The target is a cupin type-2 domain-containing protein from Paenibacillaceae.

Target sequence: MEKRSLDEIREFAEDRFRKSVLFEGDGFASFVLHFMPGQALPAHRHPGAELEALVWEGSGVFTVDGKETEAFAGDAVRCGGEELFSFRNTGDGPCRLYVVLVKRSAPNGDHPG

Starting antibody Fv, with heavy (HC) and light (LC) chains each numbered sequentially: VH: QVQLQESGPGLVKPSETLSLTCTVSGSSLSLLGVHWVRQPPGKGLEGLGVIYGGDYTKYNSALMSRVTISKDNSKSQVSLKMSSLTAADTAVYYCAREDWIPPLAVWGQGTTVTVSS VL: DIQMTQSPSSLSASLGDRVTISCSASQGINGNLNWYQQKPDGTVKLLIYYASLLESGVPSRFSGSGSGTDYTLTISSLQPEDIATYYCQQAYSNPVTFGGGTKLEIK

Structure prediction before any mutation:
Amino acid sequence: MEKRSLDEIREFAEDRFRKSVLFEGDGFASFVLHFMPGQALPAHRHPGAELEALVWEGSGVFTVDGKETEAFAGDAVRCGGEELFSFRNTGDGPCRLYVVLVKRSAPNGDHPG
Amino acid sequence: QVQLQESGPGLVKPSETLSLTCTVSGSSLSLLGVHWVRQPPGKGLEGLGVIYGGDYTKYNSALMSRVTISKDNSKSQVSLKMSSLTAADTAVYYCAREDWIPPLAVWGQGTTVTVSS
Amino acid sequence: DIQMTQSPSSLSASLGDRVTISCSASQGINGNLNWYQQKPDGTVKLLIYYASLLESGVPSRFSGSGSGTDYTLTISSLQPEDIATYYCQQAYSNPVTFGGGTKLEIK
Repeated sequence: MEKRSLDEIREFAEDRFRKSVLFEGDGFASFVLHFMPGQALPAHRHPGAELEALVWEGSGVFTVDGKETEAFAGDAVRCGGEELFSFRNTGDGPCRLYVVLVKRSAPNGDHPG
Repeated sequence: QVQLQESGPGLVKPSETLSLTCTVSGSSLSLLGVHWVRQPPGKGLEGLGVIYGGDYTKYNSALMSRVTISKDNSKSQVSLKMSSLTAADTAVYYCAREDWIPPLAVWGQGTTVTVSS
Repeated sequence: DIQMTQSPSSLSASLGDRVTISCSASQGINGNLNWYQQKPDGTVKLLIYYASLLESGVPSRFSGSGSGTDYTLTISSLQPEDIATYYCQQAYSNPVTFGGGTKLEIK
């Protein structure tokens, strides 16, 4: 068993968002993203994986394939690996996201292994 | 620190199959995209393809009939195989890796492959 | 695959000059455009990602802009260490594809 506290993993910067890795394993990774107001995670995909994100602190806007969704502390989103995912801290204070990437199981897919 | 190192033969013959290995140290391979990119002498960078978790692969459409990328997580290795070599496949071959977002943040030093009789 | 067209293919400029390199995509790439520097020894380094975000440790004289299909790398004041070949690369759709490169020389 491994335990880490989000209160011990707090890392904001003025120039851009910061990523702190929480756990890495076979078929998964988890990390915390730190956003000062106005900072953003650029749009990207996670092929071969699925993403879940929880707003742990603060608020902001998720954009998935161009569709915007406002989210607040306690809200979670799920995003497929082929969807274009981004986030922006639109609030006035710090925002933290807890994010997990999980290897996609492909029971009937064309080419995922 | 994450490091990538290409290895393989420097000289191969036409019609044969090229086999290259990229060894990744300092990080897990299981979810991150690892790309192969080549550069013929005096020419630009050409992406060959990528492998992600779950053995998800996508190849350059002009080369897809000849290219296979695979990985071995237990050895932290990504392999490139390219069949039916010609002199046009002479190039420096790089492996490069994403850092949880798409830009290729970490590159190997490259390995030179010459296809000649 | 998305085609990337980069211009100029080579450029000669004086120290202190402002240098601009252009890149266009065969379709909209929604800002998923990266810039790389390749030194003469062959080493490749990320400069800018998502069109305008500066990679850690990259000098502030480098900047990027653009949207849709058209993107630009700017060096505000050319330095001797900027002798290199510069490549744009789209990351909107796999497989990733590169522009043809711009070889930058200093007069």

All structures and effects on binding are computed estimates, untested by experiment.

The first design swaps Y to W at position 92 of the LC, where the tyrosine's backbone hydrogen-bonds to target R45. Predicted affinity matches that of the starting design, which remains the current lead. The tryptophan rests against target L84 but the hydrogen bond is gone, so one contact may simply offset the other.

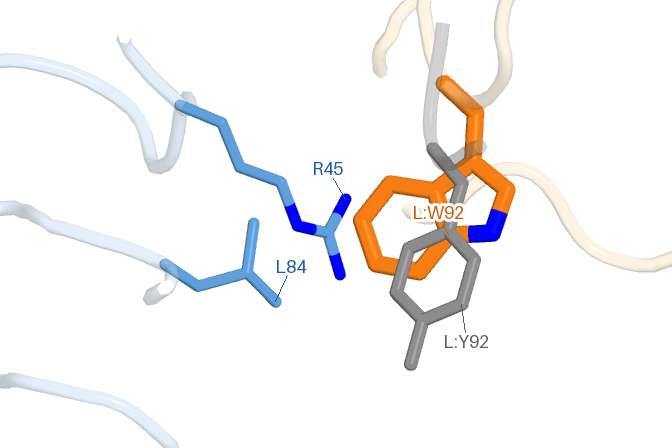
Y to W at LC position 92, with the old side chain gray, the new one orange, and target R45 and L84 blue. Dashes in these pictures mark polar contacts in a single prediction; the discussion ignores those that don't recur across predictions.

The swap N to I at LC position 30 replaces an asparagine that only grazes target L84. Its predicted effect on binding is an improvement, and this design becomes the current lead. The isoleucine also makes only light contact, so the contacts do little to explain the gain. Plausibly, a nonpolar side chain is a better neighbor for leucine than an amide that prefers water.

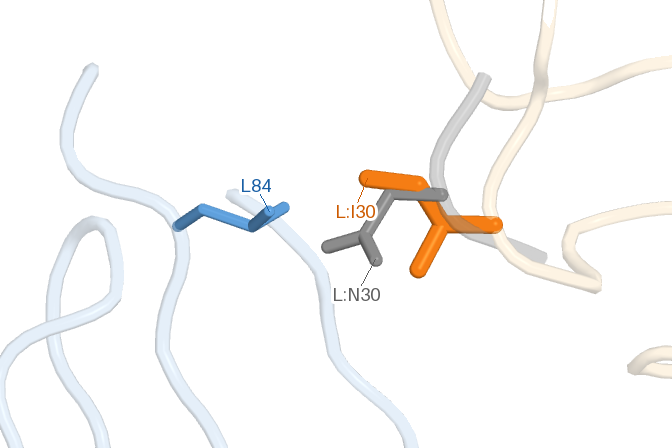
N to I at LC position 30, beside target L84.

Two LC swaps come together, Y to L at position 49 and L to F at position 54. Both original residues hydrogen-bond to target R16, L54 through its backbone. Relative to the current lead, the pair is predicted to bind about the same and is not kept. Both replacements merely brush R16, while HC P102 gains contact with target H44 and HC I101 leaves target L41. The two hydrogen bonds appear dispensable, perhaps because water can replace them.

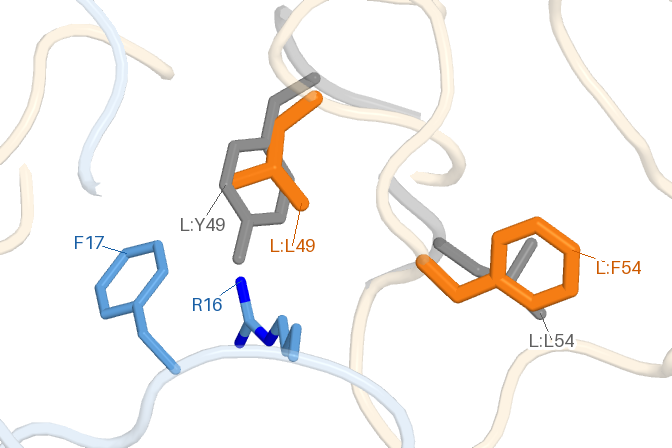
Y to L at LC position 49 and L to F at 54, with target R16 and F17.

Swapping Y to G at LC position 50 removes a ring that lies against target P42 and hydrogen-bonds to the backbone of target A43. The model says the interface is about as strong as before, and the lead stands. Glycine hardly reaches P42, but LC L53 now presses against that proline and LC Y92 meets target L84. These neighbors may compensate for the missing ring.

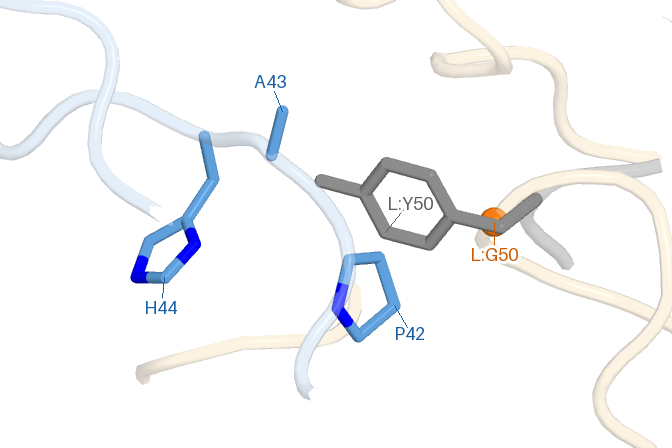
Y to G at LC position 50, with target P42, A43 and H44.

The swap L to R at HC position 31 alters a leucine nestled among target G27, F28, L101, V102 and K103. The predicted affinity trails the current lead's by a wide margin, and the swap is dropped. The model cannot place this antibody reliably, so its contacts are unknown. The likely difficulty is forcing a long, positively charged side chain into a largely nonpolar site beside a lysine.

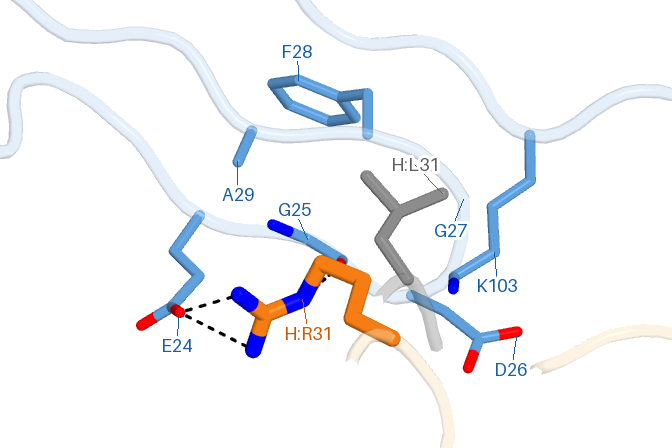
L to R at HC position 31, with target G27, F28, A29 and K103.

Another design combines G to I at position 54 with D to W at position 99, both in the HC. The glycine lies loosely near target K103, R104 and A106, and the aspartate forms a salt bridge with target K19. Predicted affinity falls far below the current lead's, and neither swap is kept. HC I54 only skims K103. HC W99 touches target V21 and E24 and keeps a backbone hydrogen bond to K19, but the salt bridge is lost, as is the bond from LC Y92 to target R45. Losing the charge pair and crowding the glycine site are both plausible causes.

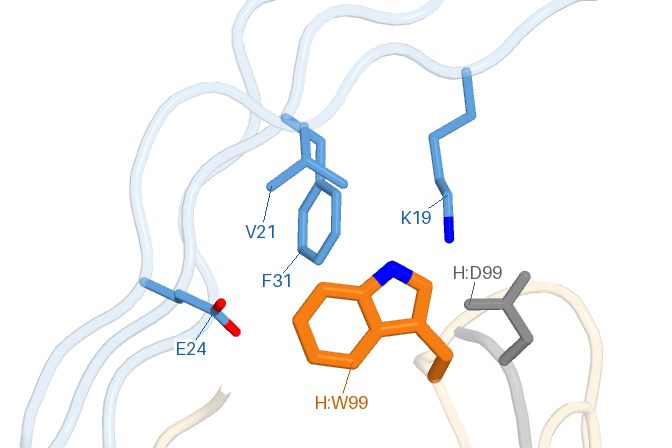
D to W at HC position 99, with target K19, V21, E24 and F31.

The HC next receives Y to G at position 56 and Y to H at position 59. HC Y56 leans on target P47, whereas HC Y59 has no lasting target contact. The predicted effect is a reduction in binding, so the lead is unchanged. Neither replacement holds on to the target. Elsewhere, HC R97 pairs with target E24, but HC S27 loses its bond to E24 and HC K71 approaches the like charge of target K103. Aromatic rings sit well against proline, making the loss of Y56 a reasonable, though unisolated, explanation.

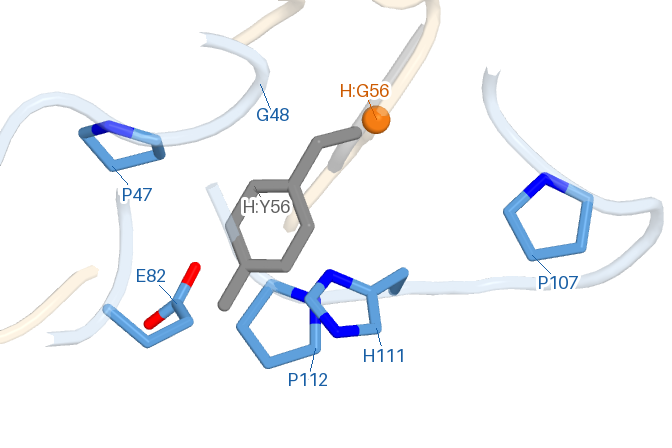
Y to G at HC position 56, with target P47, G48 and E82.

The swaps G to Y at position 53 and D to N at position 99 are made together in the HC. The glycine sits lightly by target P47, G48 and K103, and the aspartate pairs with target K19. Relative to the current lead, this design is predicted to bind worse and is set aside. HC Y53 reaches target G27 and K103, while HC N99 offers K19 a backbone hydrogen bond but no opposite charge. This again suggests that the salt bridge matters, although here too a glycine is enlarged at the same time.

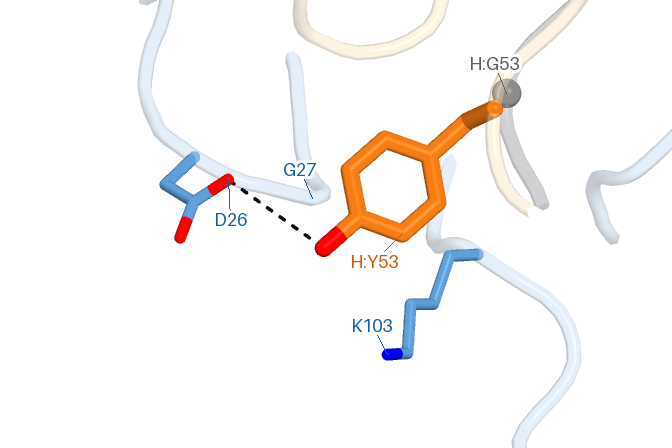
G to Y at HC position 53, with target D26, G27 and K103.

The next design pairs I to F at HC position 101 with L to M at LC position 53. The isoleucine contacts target F17 and L41, and the leucine grazes target F17 and P42. The model says the interface holds at about the same strength, and the lead stays. HC F101 extends its contacts to target K19 and H44, and LC M53 settles against P42. Larger nonpolar groups evidently fit, but touching more residues brings no clear benefit.

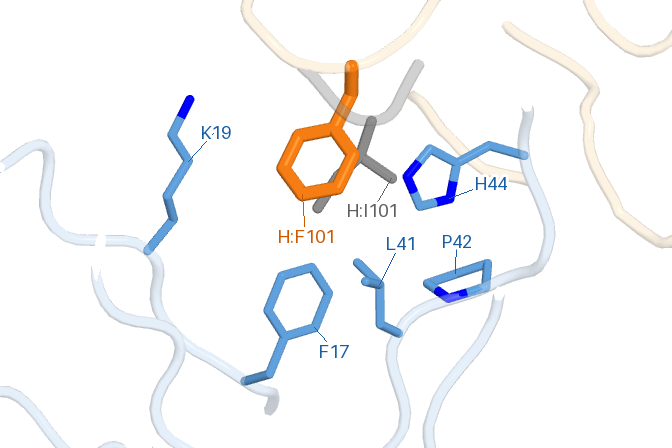
I to F at HC position 101, with target F17, K19, L41 and H44.

Two tyrosines are swapped at once, Y to F at HC position 52 and Y to I at LC position 50. The first rests on target P47, and the second on target P42 while bonding to the backbone of A43. The expected affinity trails the current lead's badly, and the pair is discarded. No dependable binding arrangement emerges. Since LC position 50 tolerates glycine, losing that ring is an unlikely sole cause. The branched isoleucine may fit poorly, or the hydroxyl of HC Y52 may matter.

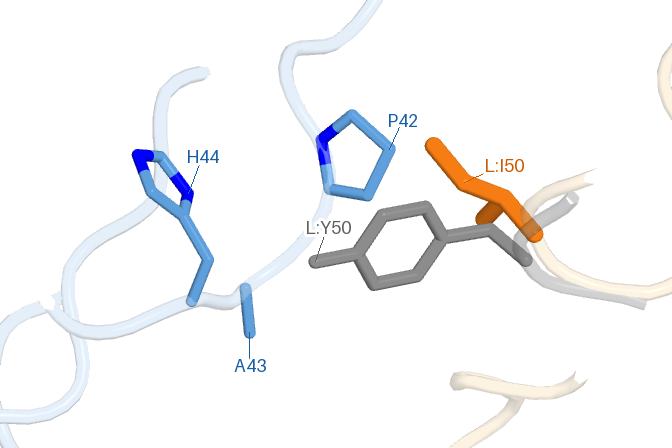
Y to I at LC position 50, overlaid on the earlier design's pose, with target P42, A43 and H44.

The swap I to N at HC position 101 again changes the residue lying against target F17 and L41. Predicted affinity decreases relative to the current lead, so the isoleucine stays. Asparagine retains F17 but loses L41, and new contacts from LC Y50 to target H44 and LC Y92 to target L84 do not make up the difference. It probably gives up nonpolar contact without gaining a polar partner.

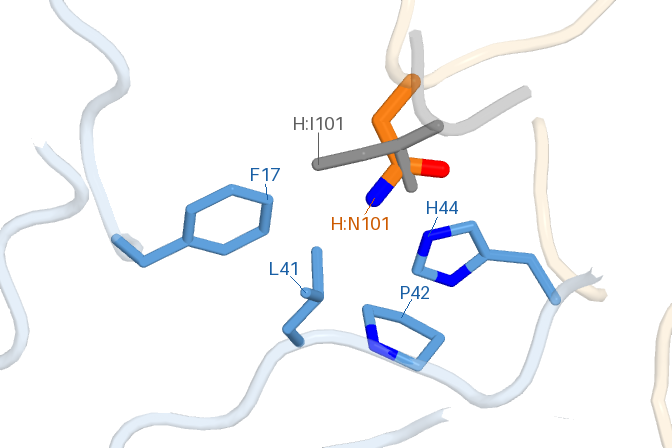
I to N at HC position 101, with target F17 and L41.

The swap L to Q at LC position 54 concerns a residue whose backbone hydrogen-bonds to target R16. The predicted effect on binding is neutral, and the swap is not carried forward. Glutamine makes the same bond, as is reasonable for a contact that uses no side-chain atoms.

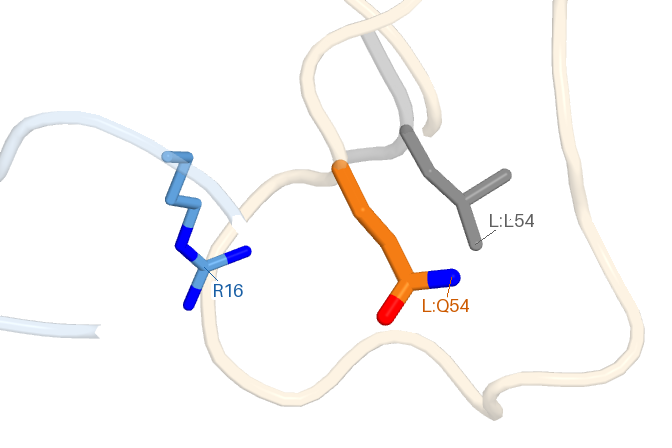
L to Q at LC position 54, beside target R16.

The LC then takes Y to F at position 50 and L to F at position 53. The tyrosine contacts target P42 and the backbone of A43, while the leucine just reaches target F17 and P42. Relative to the current lead, this design is predicted to bind better, and it takes over. LC F50 lacks the hydrogen bond but lies against P42 and target H44, and LC F53 spans target R16, F17 and P42. LC Y92 also meets target L84, though HC I101 leaves target L41 and HC S27 loses target E24. Two flat rings likely cover this patch more fully, but their separate contributions are unknown.

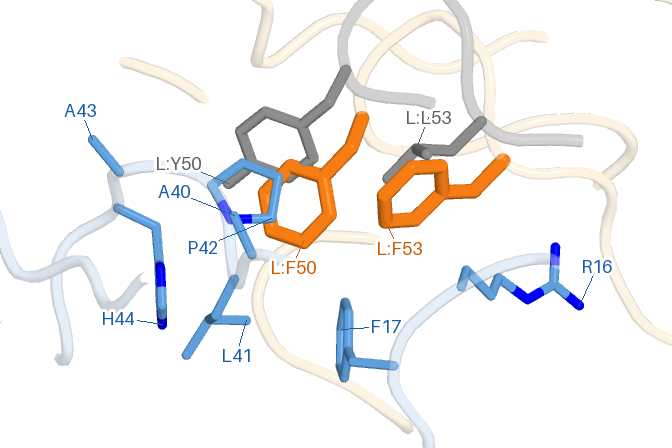
Y to F at LC position 50 and L to F at 53, with target R16, F17, P42 and H44.

The swap I to E at HC position 101 replaces an isoleucine that, in this lead, only brushes target H44. The model says the interface is about equally strong, so the lead is retained. Glutamate forms a salt bridge with target K19, and HC W100 gains contact with target A29. Unlike asparagine, this polar residue finds a partner, which may repay the cost of shedding water. The two swaps were made in different leads, however.

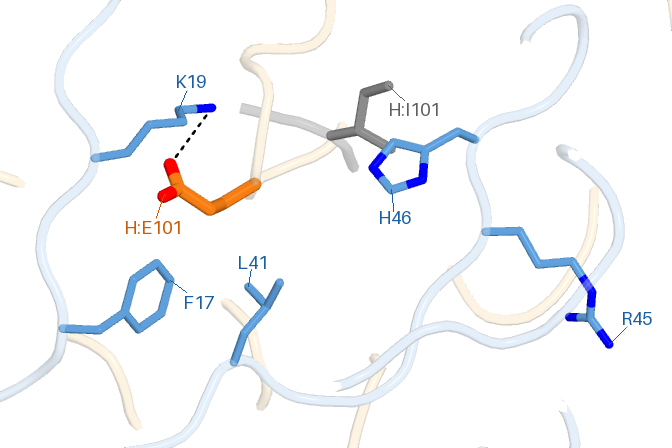
I to E at HC position 101, with target F17, K19 and L41.

The swap I to D at LC position 30 changes a residue now firmly against target L84. Its predicted affinity trails that of the current lead, and the isoleucine is kept. Aspartate makes only glancing contact with L84. Together with the original asparagine, this suggests that the site prefers a nonpolar side chain to a short polar one.

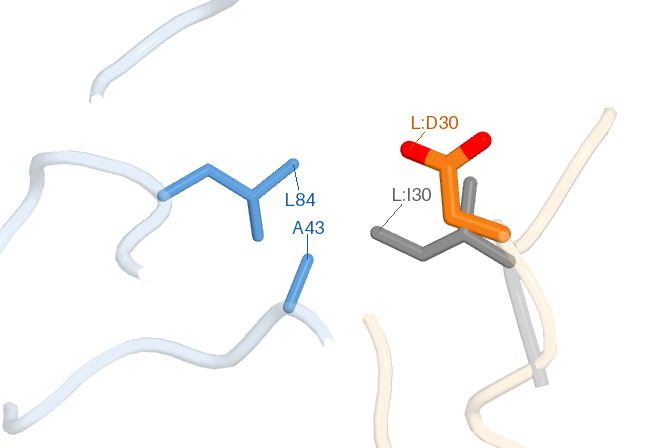
I to D at LC position 30, with target A43 and L84.

The swap W to V at HC position 100 replaces a tryptophan whose steady contact in this lead is target K19. Predicted affinity increases, and the design becomes the current lead. Although smaller, valine touches target F31 and L101 as well as K19. HC I101 regains target F17 and forms a backbone hydrogen bond to K19, and HC S27 recovers its bond to target E24. Removing the bulky ring probably lets the loop seat more closely.

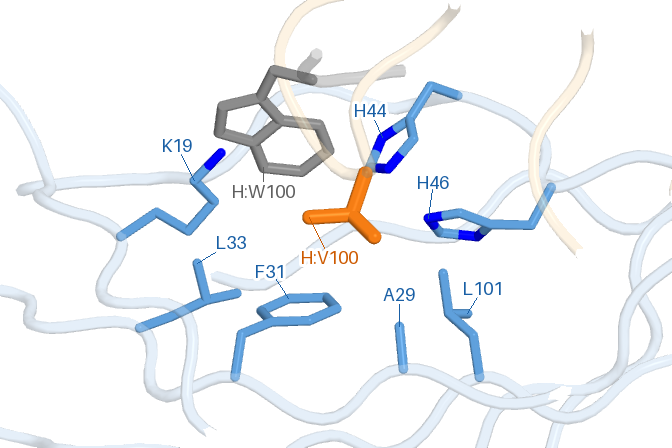
W to V at HC position 100, with target K19, F31 and L101.

In the HC, G to Y at position 54 is combined with Y to F at position 59. The old residues only skim target K103 and G113, respectively. The predicted effect on binding is a reduction, and the lead stands. HC Y54 hydrogen-bonds to target D26 and contacts K103, while HC F59 meets target P112. Despite these and other new contacts, HC S30 loses its bond to the backbone of target G27, HC L31 leaves target A29, and HC V100 leaves target L101. The added bulk may displace better-placed contacts, though neither swap is tested alone.

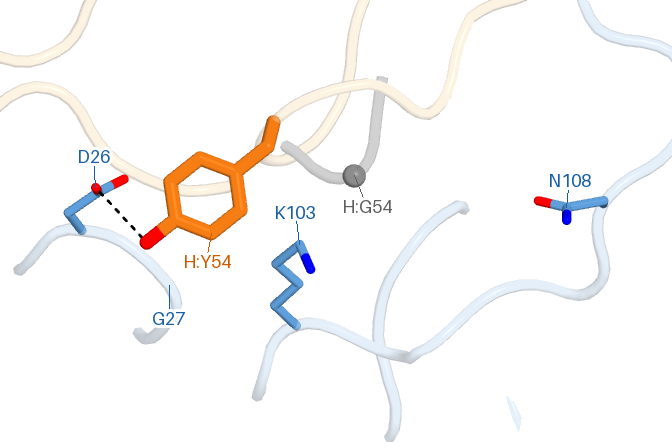
G to Y at HC position 54, with target D26, G27 and K103.

The best design overall carries N to I at position 30, Y to F at position 50 and L to F at position 53 in the LC, with W to V at position 100 in the HC. It is predicted to bind far better than the start, with a confidently modeled interface.

Final sequence: VH: QVQLQESGPGLVKPSETLSLTCTVSGSSLSLLGVHWVRQPPGKGLEGLGVIYGGDYTKYNSALMSRVTISKDNSKSQVSLKMSSLTAADTAVYYCAREDVIPPLAVWGQGTTVTVSS VL: DIQMTQSPSSLSASLGDRVTISCSASQGIIGNLNWYQQKPDGTVKLLIYFASFLESGVPSRFSGSGSGTDYTLTISSLQPEDIATYYCQQAYSNPVTFGGGTKLEIK

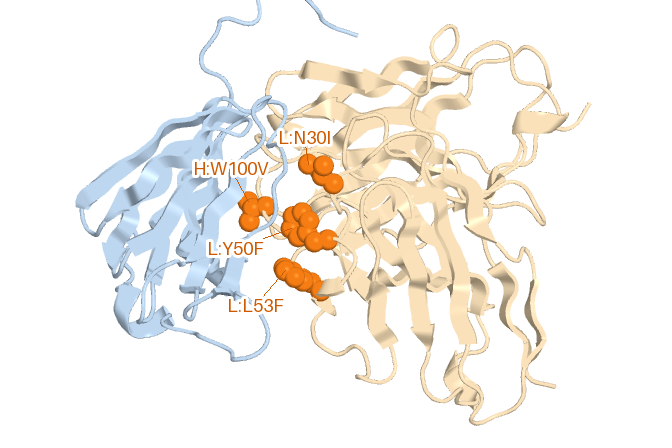
The final complex, with the target pale blue, the binder pale orange, and side chains that differ from the start as orange spheres.

For this target, the predictions favor well-fitted nonpolar side chains supported by a few polar contacts. In the HC, they favor leucine at 31 against target F28, A29 and L101, and a compact valine at 100 against target K19, F31 and L101. Position 101 accepts a nonpolar residue near target F17 and L41, or a glutamate that reaches K19. In the LC, they favor isoleucine at 30 beside target L84 and the phenylalanine pair at 50 and 53 around target P42, while positions 49, 54 and 92 tolerate some change.

The final model also has salt bridges from HC D99 to target K19 and from HC R97 to target E24, and hydrogen bonds from HC S27, S28 and S30 to target residues E24 through G27. The predictions argue against arginine at HC 31, asparagine at HC 101 and short polar residues at LC 30. Less certainly, because the evidence comes from paired swaps, they favor keeping HC D99, the tyrosines at HC 52 and 56 near target P47, and the glycines at HC 53 and 54, and avoiding isoleucine at LC 50.